# Fitting a nanobody to an HPt domain

This site poses a mixed chemical problem: an aspartate-rich loop lies beside helices bearing both greasy and polar side chains. A binder must cover the hydrophobic patches while giving nearby polar groups suitable partners. The target is an HPt domain-containing protein from Polynucleobacter cosmopolitanus.

Target: MQTKKLNLSATKNDDGLWDDDRVMSCCLLISKSSYQKIVVDFFEKNHRVDFLITALEDEKSSAILQECHALKGATSMIGLIGFNVLIESIEQSVNRNDFLNKKEMIENLKNILNRSKARFYKDNQSKE

Starting nanobody: QVQLVESGGGLVQAGGSLRLSCAASGFTIDGLGMGWYRQAPGKEREFVAAISASGGSTYYADSVKGRFTISRDNAKNTVYLQMNSLKPEDTAVYYCAVLVNLGPEGTAIPLYWGQGTQVTVSS

Modelled complex:
Amino acid sequence: MQTKKLNLSATKNDDGLWDDDRVMSCCLLISKSSYQKIVVDFFEKNHRVDFLITALEDEKSSAILQECHALKGATSMIGLIGFNVLIESIEQSVNRNDFLNKKEMIENLKNILNRSKARFYKDNQSKE
Amino acid sequence: QVQLVESGGGLVQAGGSLRLSCAASGFTIDGLGMGWYRQAPGKEREFVAAISASGGSTYYADSVKGRFTISRDNAKNTVYLQMNSLKPEDTAVYYCAVLVNLGPEGTAIPLYWGQGTQVTVSS
Repeated sequence: MQTKKLNLSATKNDDGLWDDDRVMSCCLLISKSSYQKIVVDFFEKNHRVDFLITALEDEKSSAILQECHALKGATSMIGLIGFNVLIESIEQSVNRNDFLNKKEMIENLKNILNRSKARFYKDNQSKE
Repeated sequence: QVQLVESGGGLVQAGGSLRLSCAASGFTIDGLGMGWYRQAPGKEREFVAAISASGGSTYYADSVKGRFTISRDNAKNTVYLQMNSLKPEDTAVYYCAVLVNLGPEGTAIPLYWGQGTQVTVSS
């Protein structure tokens, strides 16, 4: 499948990575610094994503679904909408016992994590 | 529980019009790019149209420019494809997809697909 000519990247708000309304809501409810701490902990303590990748490599369906479920809770809370879509796509494939694209799934997980993380740190400039 | 469901397909004579709908359930499309793709028998799935998360940018394959219009209604969690001046070569199964900018150089790629709706244009 080829989408090379398609480029929707007009601004940060249009990349499909973060739900800006959700981010704003969380910052208002628990403060910006508390929200940032939660997000930093997610990115720096992301052994759940590592567990998911290992489970995908081993094609362990029940482990994959368990990690996806846990990840959806955390990612929905902090507004990582693009990551959540990818998790849903992975769950759909696993429920069909379809691992033909597992290398692509793993690559997409790493890329979306890195891009979401890069945008977060660029926008906030504080890591501490 | 997460679904994209396309509808509005059917049989139409050349020169006619159809409006496709893609309804999302189990998640919100607000904040996500959306697109339409199509696959004719014996061919690979090809890009038709895309709309940015904000709705501020739209993109079309050259073969459909000026005839097709993509739009979104976030309140109804739905994306549309208005297809005018239909030609027999537009015959295909049409798929809705969620797009996220994670391809090379931040290009949008489809990450989640609907099941498709058949469009048949008779001469």

Nothing here is measured in a lab: the structures are predicted, and each outcome is judged by the prediction model's interface score. Numbering is sequential along each chain, without an antibody scheme. Residues belong to the nanobody unless marked as the target's.

## 1. Positions 54, 59 and 106

What follows from Ser54 to Asp, Tyr59 to Leu and Gly106 to Arg? Ser54 hydrogen-bonds to target Asp14, Tyr59 lies against target residues 6–8, and Gly106 grazes target Arg115.

Result: The mutant is far inferior to the start by the score. No reliable pose emerges. Two mutations put like charges near each other, and leucine cannot make tyrosine's side-chain hydrogen bond; any of these could contribute.

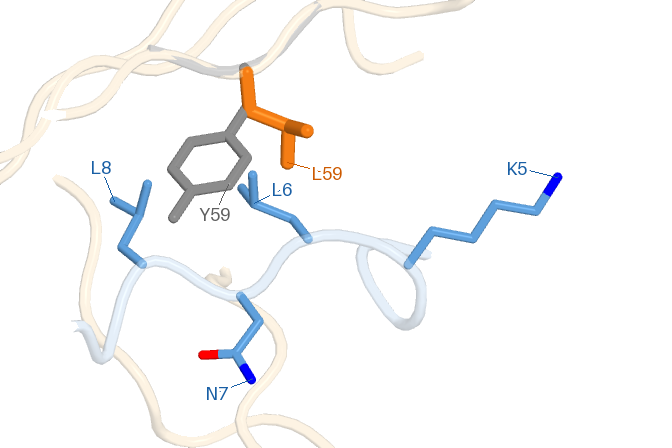
Tyr59 to Leu, overlaid on the earlier pose near target Leu6, Asn7 and Leu8, with the old side chain gray, the new orange and target residues blue. In every panel, a dashed line is a polar contact in that particular model; the discussion ignores those that don't recur across predictions.

## 2. Positions 27, 31 and 112

How do Phe27 to Tyr, Gly31 to Ala and Tyr112 to Ala fare? Phe27 has no stable contact, Gly31 brushes target Gly16 and Ile81, and Tyr112 meets target Glu88, Ser89 and Gln92.

Result: By the score this mutant is superior, and it becomes the best design so far. Tyr27 covers target Ile81, Val85 and Glu88 and hydrogen-bonds to target Asn84 and Glu88. Ala31 meets target Asp19 and Ile81, while Ala112 retains little contact. A ring with a hydroxyl plausibly suits this partly greasy, partly polar helix, though the three mutations share the credit.

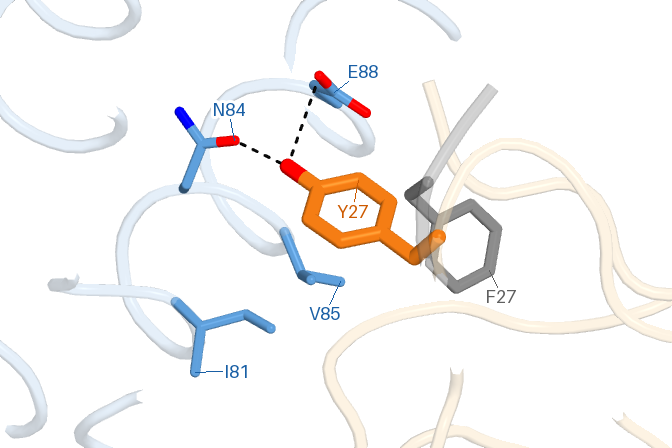
Phe27 to Tyr beside target Ile81, Asn84, Val85 and Glu88.

## 3. Positions 32, 50 and 109

What about Leu32 to Gly, Ala50 to Ile and Ile109 to Arg? Leu32 rests on target Ile81 and Val85, Ala50 skims target Leu6 and Leu8, and Ile109 contacts target Asn108 and Ile112.

Result: This mutant is far inferior to the best design so far. The model cannot place it confidently. Glycine may leave a hydrophobic patch uncovered, and arginine may fit poorly beside the target's isoleucine.

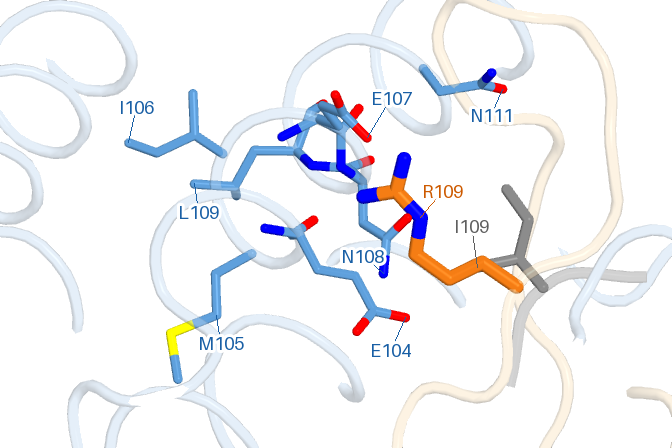
Ile109 to Arg, overlaid on the earlier pose near target Glu107, Asn108 and Asn111.

## 4. Positions 101 and 107

What do Asn101 to Leu and Thr107 to Ser do? Asn101 touches target Leu8 and Asp15, bonding to the latter backbone to backbone. Thr107 just reaches target Leu6.

Result: The score rates the pair superior, so both are kept. The pose shifts: Leu101 preserves the backbone bond, Ser107 has no lasting contact, and Phe47 and Tyr59 lose contacts near the target's N-terminus. Ala53 gains a backbone pairing with target Asp14, so better seating on the acidic loop may explain the gain.

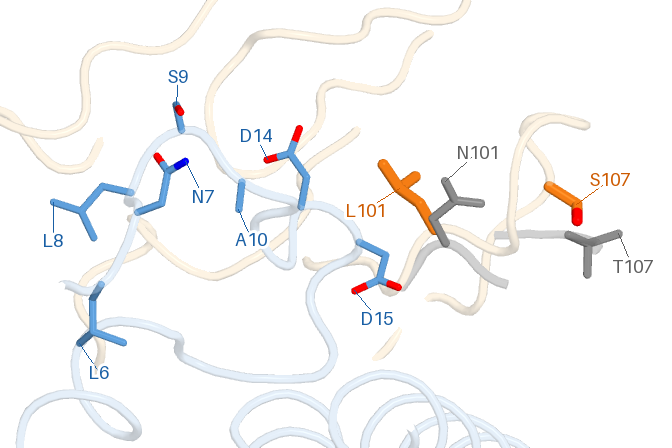
Asn101 to Leu and Thr107 to Ser, with target Leu6, Leu8, Asp14 and Asp15.

## 5. Positions 32 and 101

What happens with Leu32 to Phe and Leu101 to Tyr? Leu32 contacts target Ile81 and Val85, and Leu101 holds target Asp15.

Result: The score marks this mutant as far inferior. Its pose is uncertain, perhaps because one or both rings are too bulky.

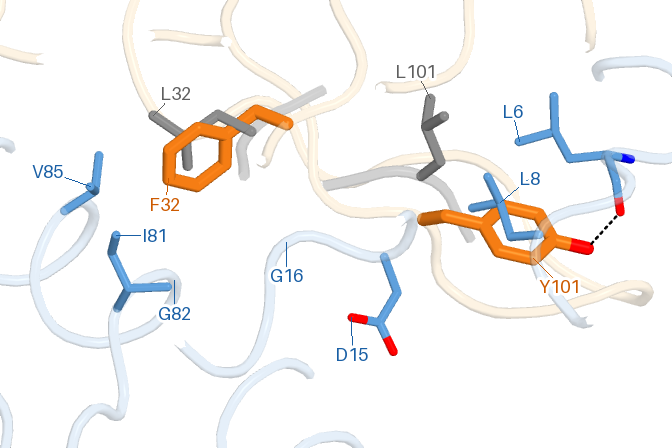
Leu32 to Phe and Leu101 to Tyr near target Asp15, Ile81 and Val85.

## 6. Positions 27 and 111

How do Tyr27 to Met and Leu111 to Phe compare? Tyr27 hydrogen-bonds to target Asn84 and Glu88. Leu111 nestles against target Gly82, Val85 and Leu86, its backbone bonding to target Ser89.

Result: They are far inferior by the score. No dependable pose is found. Methionine lacks the hydroxyl, and phenylalanine may crowd leucine's niche.

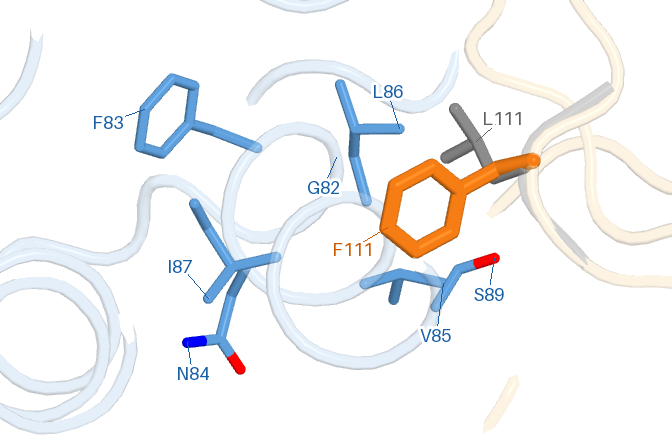
Leu111 to Phe, overlaid on the earlier pose near target Gly82, Val85, Leu86 and Ser89.

## 7. Positions 27 and 109

What comes of Tyr27 to Phe and Ile109 to Phe? Tyr27 spans target Ile81 to Glu88, while Ile109 lies along target Asn108, Asn111 and Ile112.

Result: Here the score shows a far inferior mutant. It lacks a trustworthy pose, which could reflect the missing hydroxyl at 27, added bulk at 109, or both.

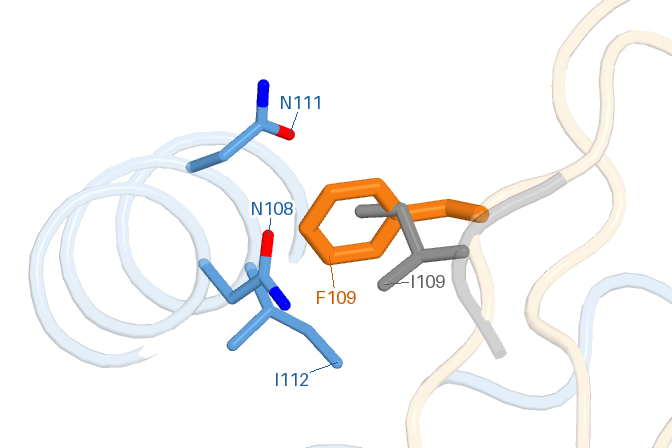
Ile109 to Phe beside target Asn108, Asn111 and Ile112.

## 8. Positions 53 and 111

What is the effect of Ala53 to Lys and Leu111 to Ser? Ala53 grips target Asp14 through its backbone, and Leu111 covers target Gly82, Val85 and Leu86.

Result: The combination is far inferior by the score. Lys53 forms a salt bridge with target Asp20 but loses the backbone bonds to target Asp14. Ser111 keeps only target Leu86 and Ser89. The new ion pair apparently cannot repay the lost bonds and packing.

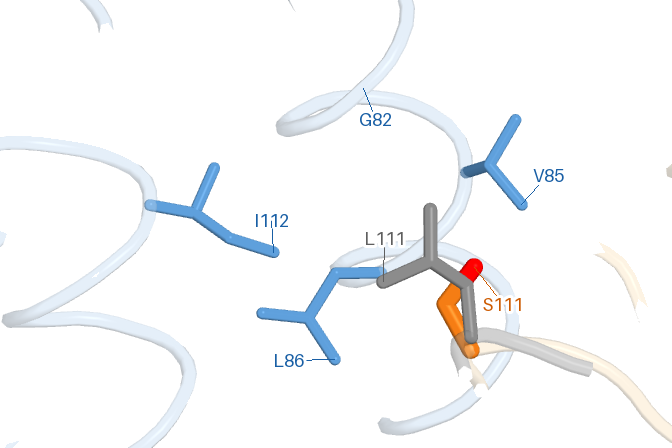
Leu111 to Ser near target Gly82, Val85, Leu86 and Ile112.

## 9. Positions 27, 52 and 56

How does the design respond to Tyr27 to Phe, Ser52 to Asp and Gly56 to Asp? Tyr27 bonds to target Asn84 and Glu88. Ser52 hydrogen-bonds to target Asp14, which Gly56 grazes.

Result: By the score, it becomes far inferior. Phe27 makes no stable contact, suggesting that the hydroxyl anchors the ring. Both new aspartates sit near target Asp14 and probably repel it.

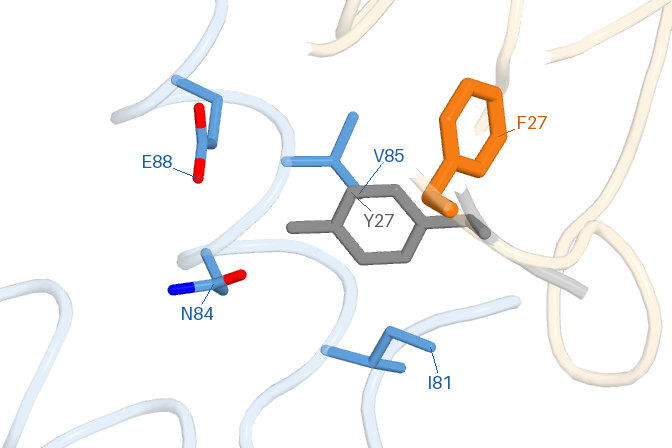
Tyr27 to Phe beside target Ile81, Asn84, Val85 and Glu88.

## 10. Positions 27 and 53

Where do Tyr27 to Asp and Ala53 to Asp lead? Tyr27 bonds to target Asn84 and Glu88, and Ala53 to target Asp14.

Result: They yield a far inferior mutant by the score. The pose is unresolved. Each new carboxylate would face an acidic partner, making repulsion a likely cause.

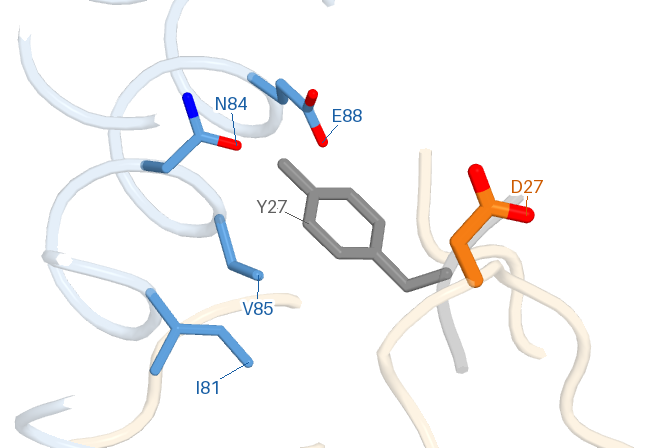
Tyr27 to Asp with target Ile81, Asn84, Val85 and Glu88.

## 11. Positions 54 and 109

What do Ser54 to Thr and Ile109 to Gln bring? Ser54 hydrogen-bonds to target Asp14, and Ile109 touches target Asn108, Asn111 and Ile112.

Result: The score places the mutant as far inferior. Thr54 keeps its bonds. Gln109 hydrogen-bonds to target Asn108 but leaves target Asn111 and Ile112. Lost hydrophobic cover may matter, though the contacts hardly explain so large a drop.

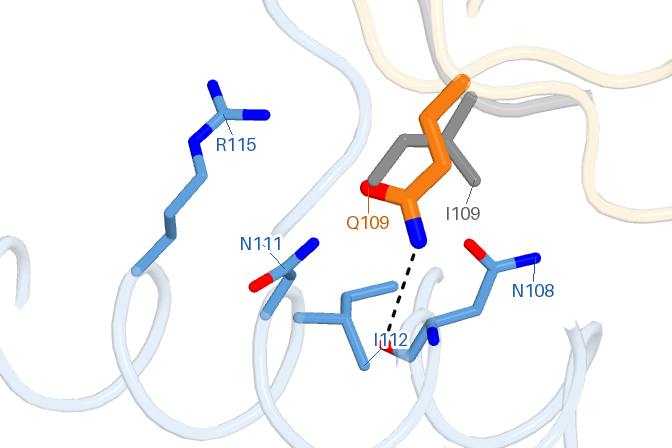
Ile109 to Gln near target Asn108, Asn111, Ile112 and Arg115.

## 12. Positions 99 and 102

What follows from Leu99 to Val and Leu102 to Lys? Leu99 brushes target Asp15 and Gly16, and Leu102 leans on target Arg115.

Result: This mutant is superior by the score and is carried forward. Neither new side chain makes much contact. However, Val100 now reaches target Ile112, which Ile109 releases, and the Leu101 backbone bonds to target Arg115. The benefit may come indirectly, from CDR3 resettling.

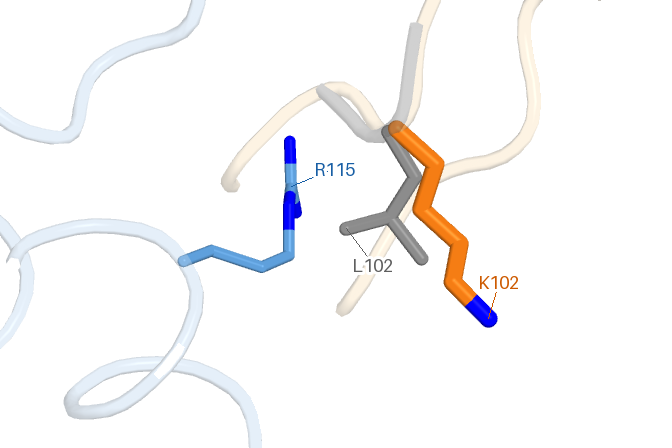
Leu102 to Lys beside target Arg115.

## 13. Positions 109 and 111

How do Ile109 to Leu and Leu111 to Asp perform? Ile109 contacts target Asn108, and Leu111 sits among target Gly82, Val85, Leu86 and Ile112.

Result: The pair is far inferior by the score. No convincing pose appears. Burying a carboxylate in that greasy niche is the likelier problem.

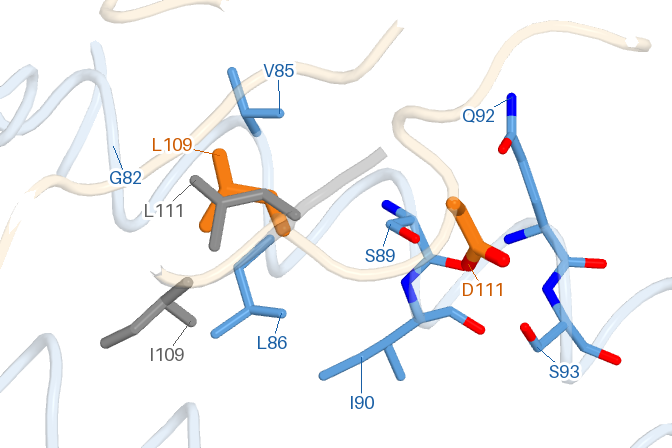
Leu111 to Asp and Ile109 to Leu, overlaid on the earlier pose near target Val85, Leu86 and Ser89.

## 14. Positions 27, 32 and 52

What about Tyr27 to Lys, Leu32 to Ile and Ser52 to Tyr? Tyr27 covers target Ile81, Val85 and Glu88, Leu32 touches target Ile81, and Ser52 bonds to target Asp14.

Result: Judged by the score, the mutant is far inferior. Lys27 forms a salt bridge with target Glu88, and Ile32 keeps its contact. But Tyr52 loses the hydrogen bond, and Ala53 its backbone pairing with target Asp14, suggesting that the ring dislodges CDR2.

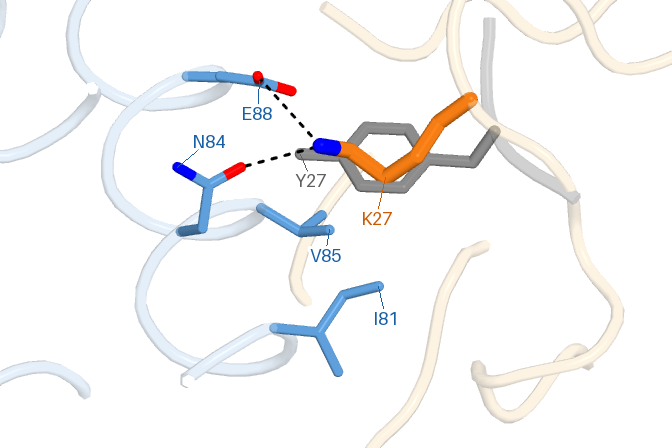
Tyr27 to Lys beside target Ile81, Asn84, Val85 and Glu88.

## 15. Positions 101 and 109

What happens with Leu101 to Trp and Ile109 to Tyr? The Leu101 backbone bonds to target Asp15 and Arg115, and Ile109 rests on target Asn108.

Result: The outcome is far inferior by the score. Trp101 retains both bonds and Tyr109 adds one to target Asn108, yet Ala53 loses its backbone pairing with target Asp14. The larger rings may disturb the fit at a distance.

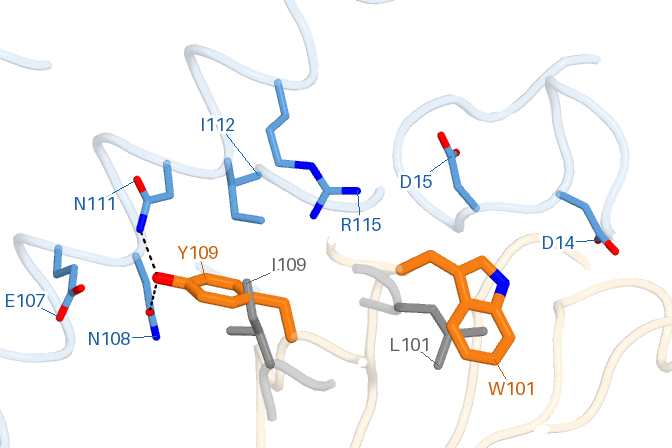
Leu101 to Trp and Ile109 to Tyr near target Asp14, Asp15, Asn108 and Arg115.

## 16. Positions 102 and 111

How do Lys102 to Arg and Leu111 to Thr fare? Lys102 grazes target Arg115. Leu111 contacts target Gly82, Val85, Leu86 and Ile112 and bonds to target Ser89.

Result: The score is about level, and the best design so far stays. Arg102 remains peripheral. Thr111 keeps only target Leu86 and Ser89, while Ile109 gains target Asn111 and Ile112, perhaps compensating. Ser111 keeps those same contacts in mutant 8, so Lys53 may bear much of that loss.

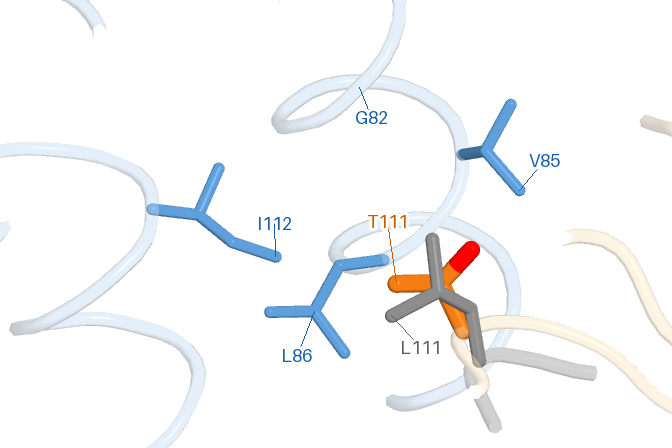
Leu111 to Thr near target Gly82, Val85, Leu86 and Ile112.

## What this target wants

The best design overall is mutant 12, which includes the mutations of mutants 2 and 4. It is far superior to the start by the score, with a confidently predicted interface.

Final nanobody: QVQLVESGGGLVQAGGSLRLSCAASGYTIDALGMGWYRQAPGKEREFVAAISASGGSTYYADSVKGRFTISRDNAKNTVYLQMNSLKPEDTAVYYCAVVVLKGPEGSAIPLAWGQGTQVTVSS

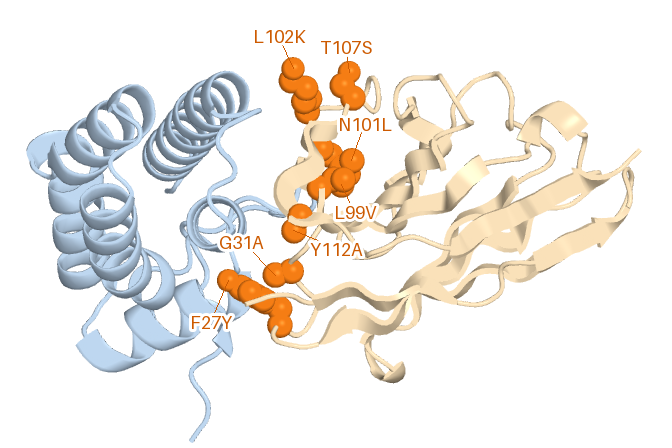
The final complex, target pale blue and nanobody pale orange, with side chains that differ from the start as orange spheres.

Every mutant combines mutations, so single-position preferences are inferences. On the acidic loop, the predictions favor small, uncharged Ser52, Ala53 and Ser54 around target Asp14, with Leu101 bridging target Asp15 and Arg115 through its backbone.

On the helices, they favor Tyr27, whose ring covers target Ile81 and Val85 while its hydroxyl reaches target Glu88. Aliphatic side chains supply the remaining packing: Ala31 and Leu32 on target Ile81, Val98 on target Val85, Val100 on target Leu17 and Ile112, Ile109 on target Asn108, and Leu111 on target Val85 and Leu86. Threonine at 111 appears tolerable alongside Arg102.

The predictions disfavor carboxylates facing target Asp14, Glu88 or the niche around 111, and aromatic rings at 32, 52, 101, 109 or 111. They also argue against gaining a salt bridge at the expense of the backbone bonds to target Asp14.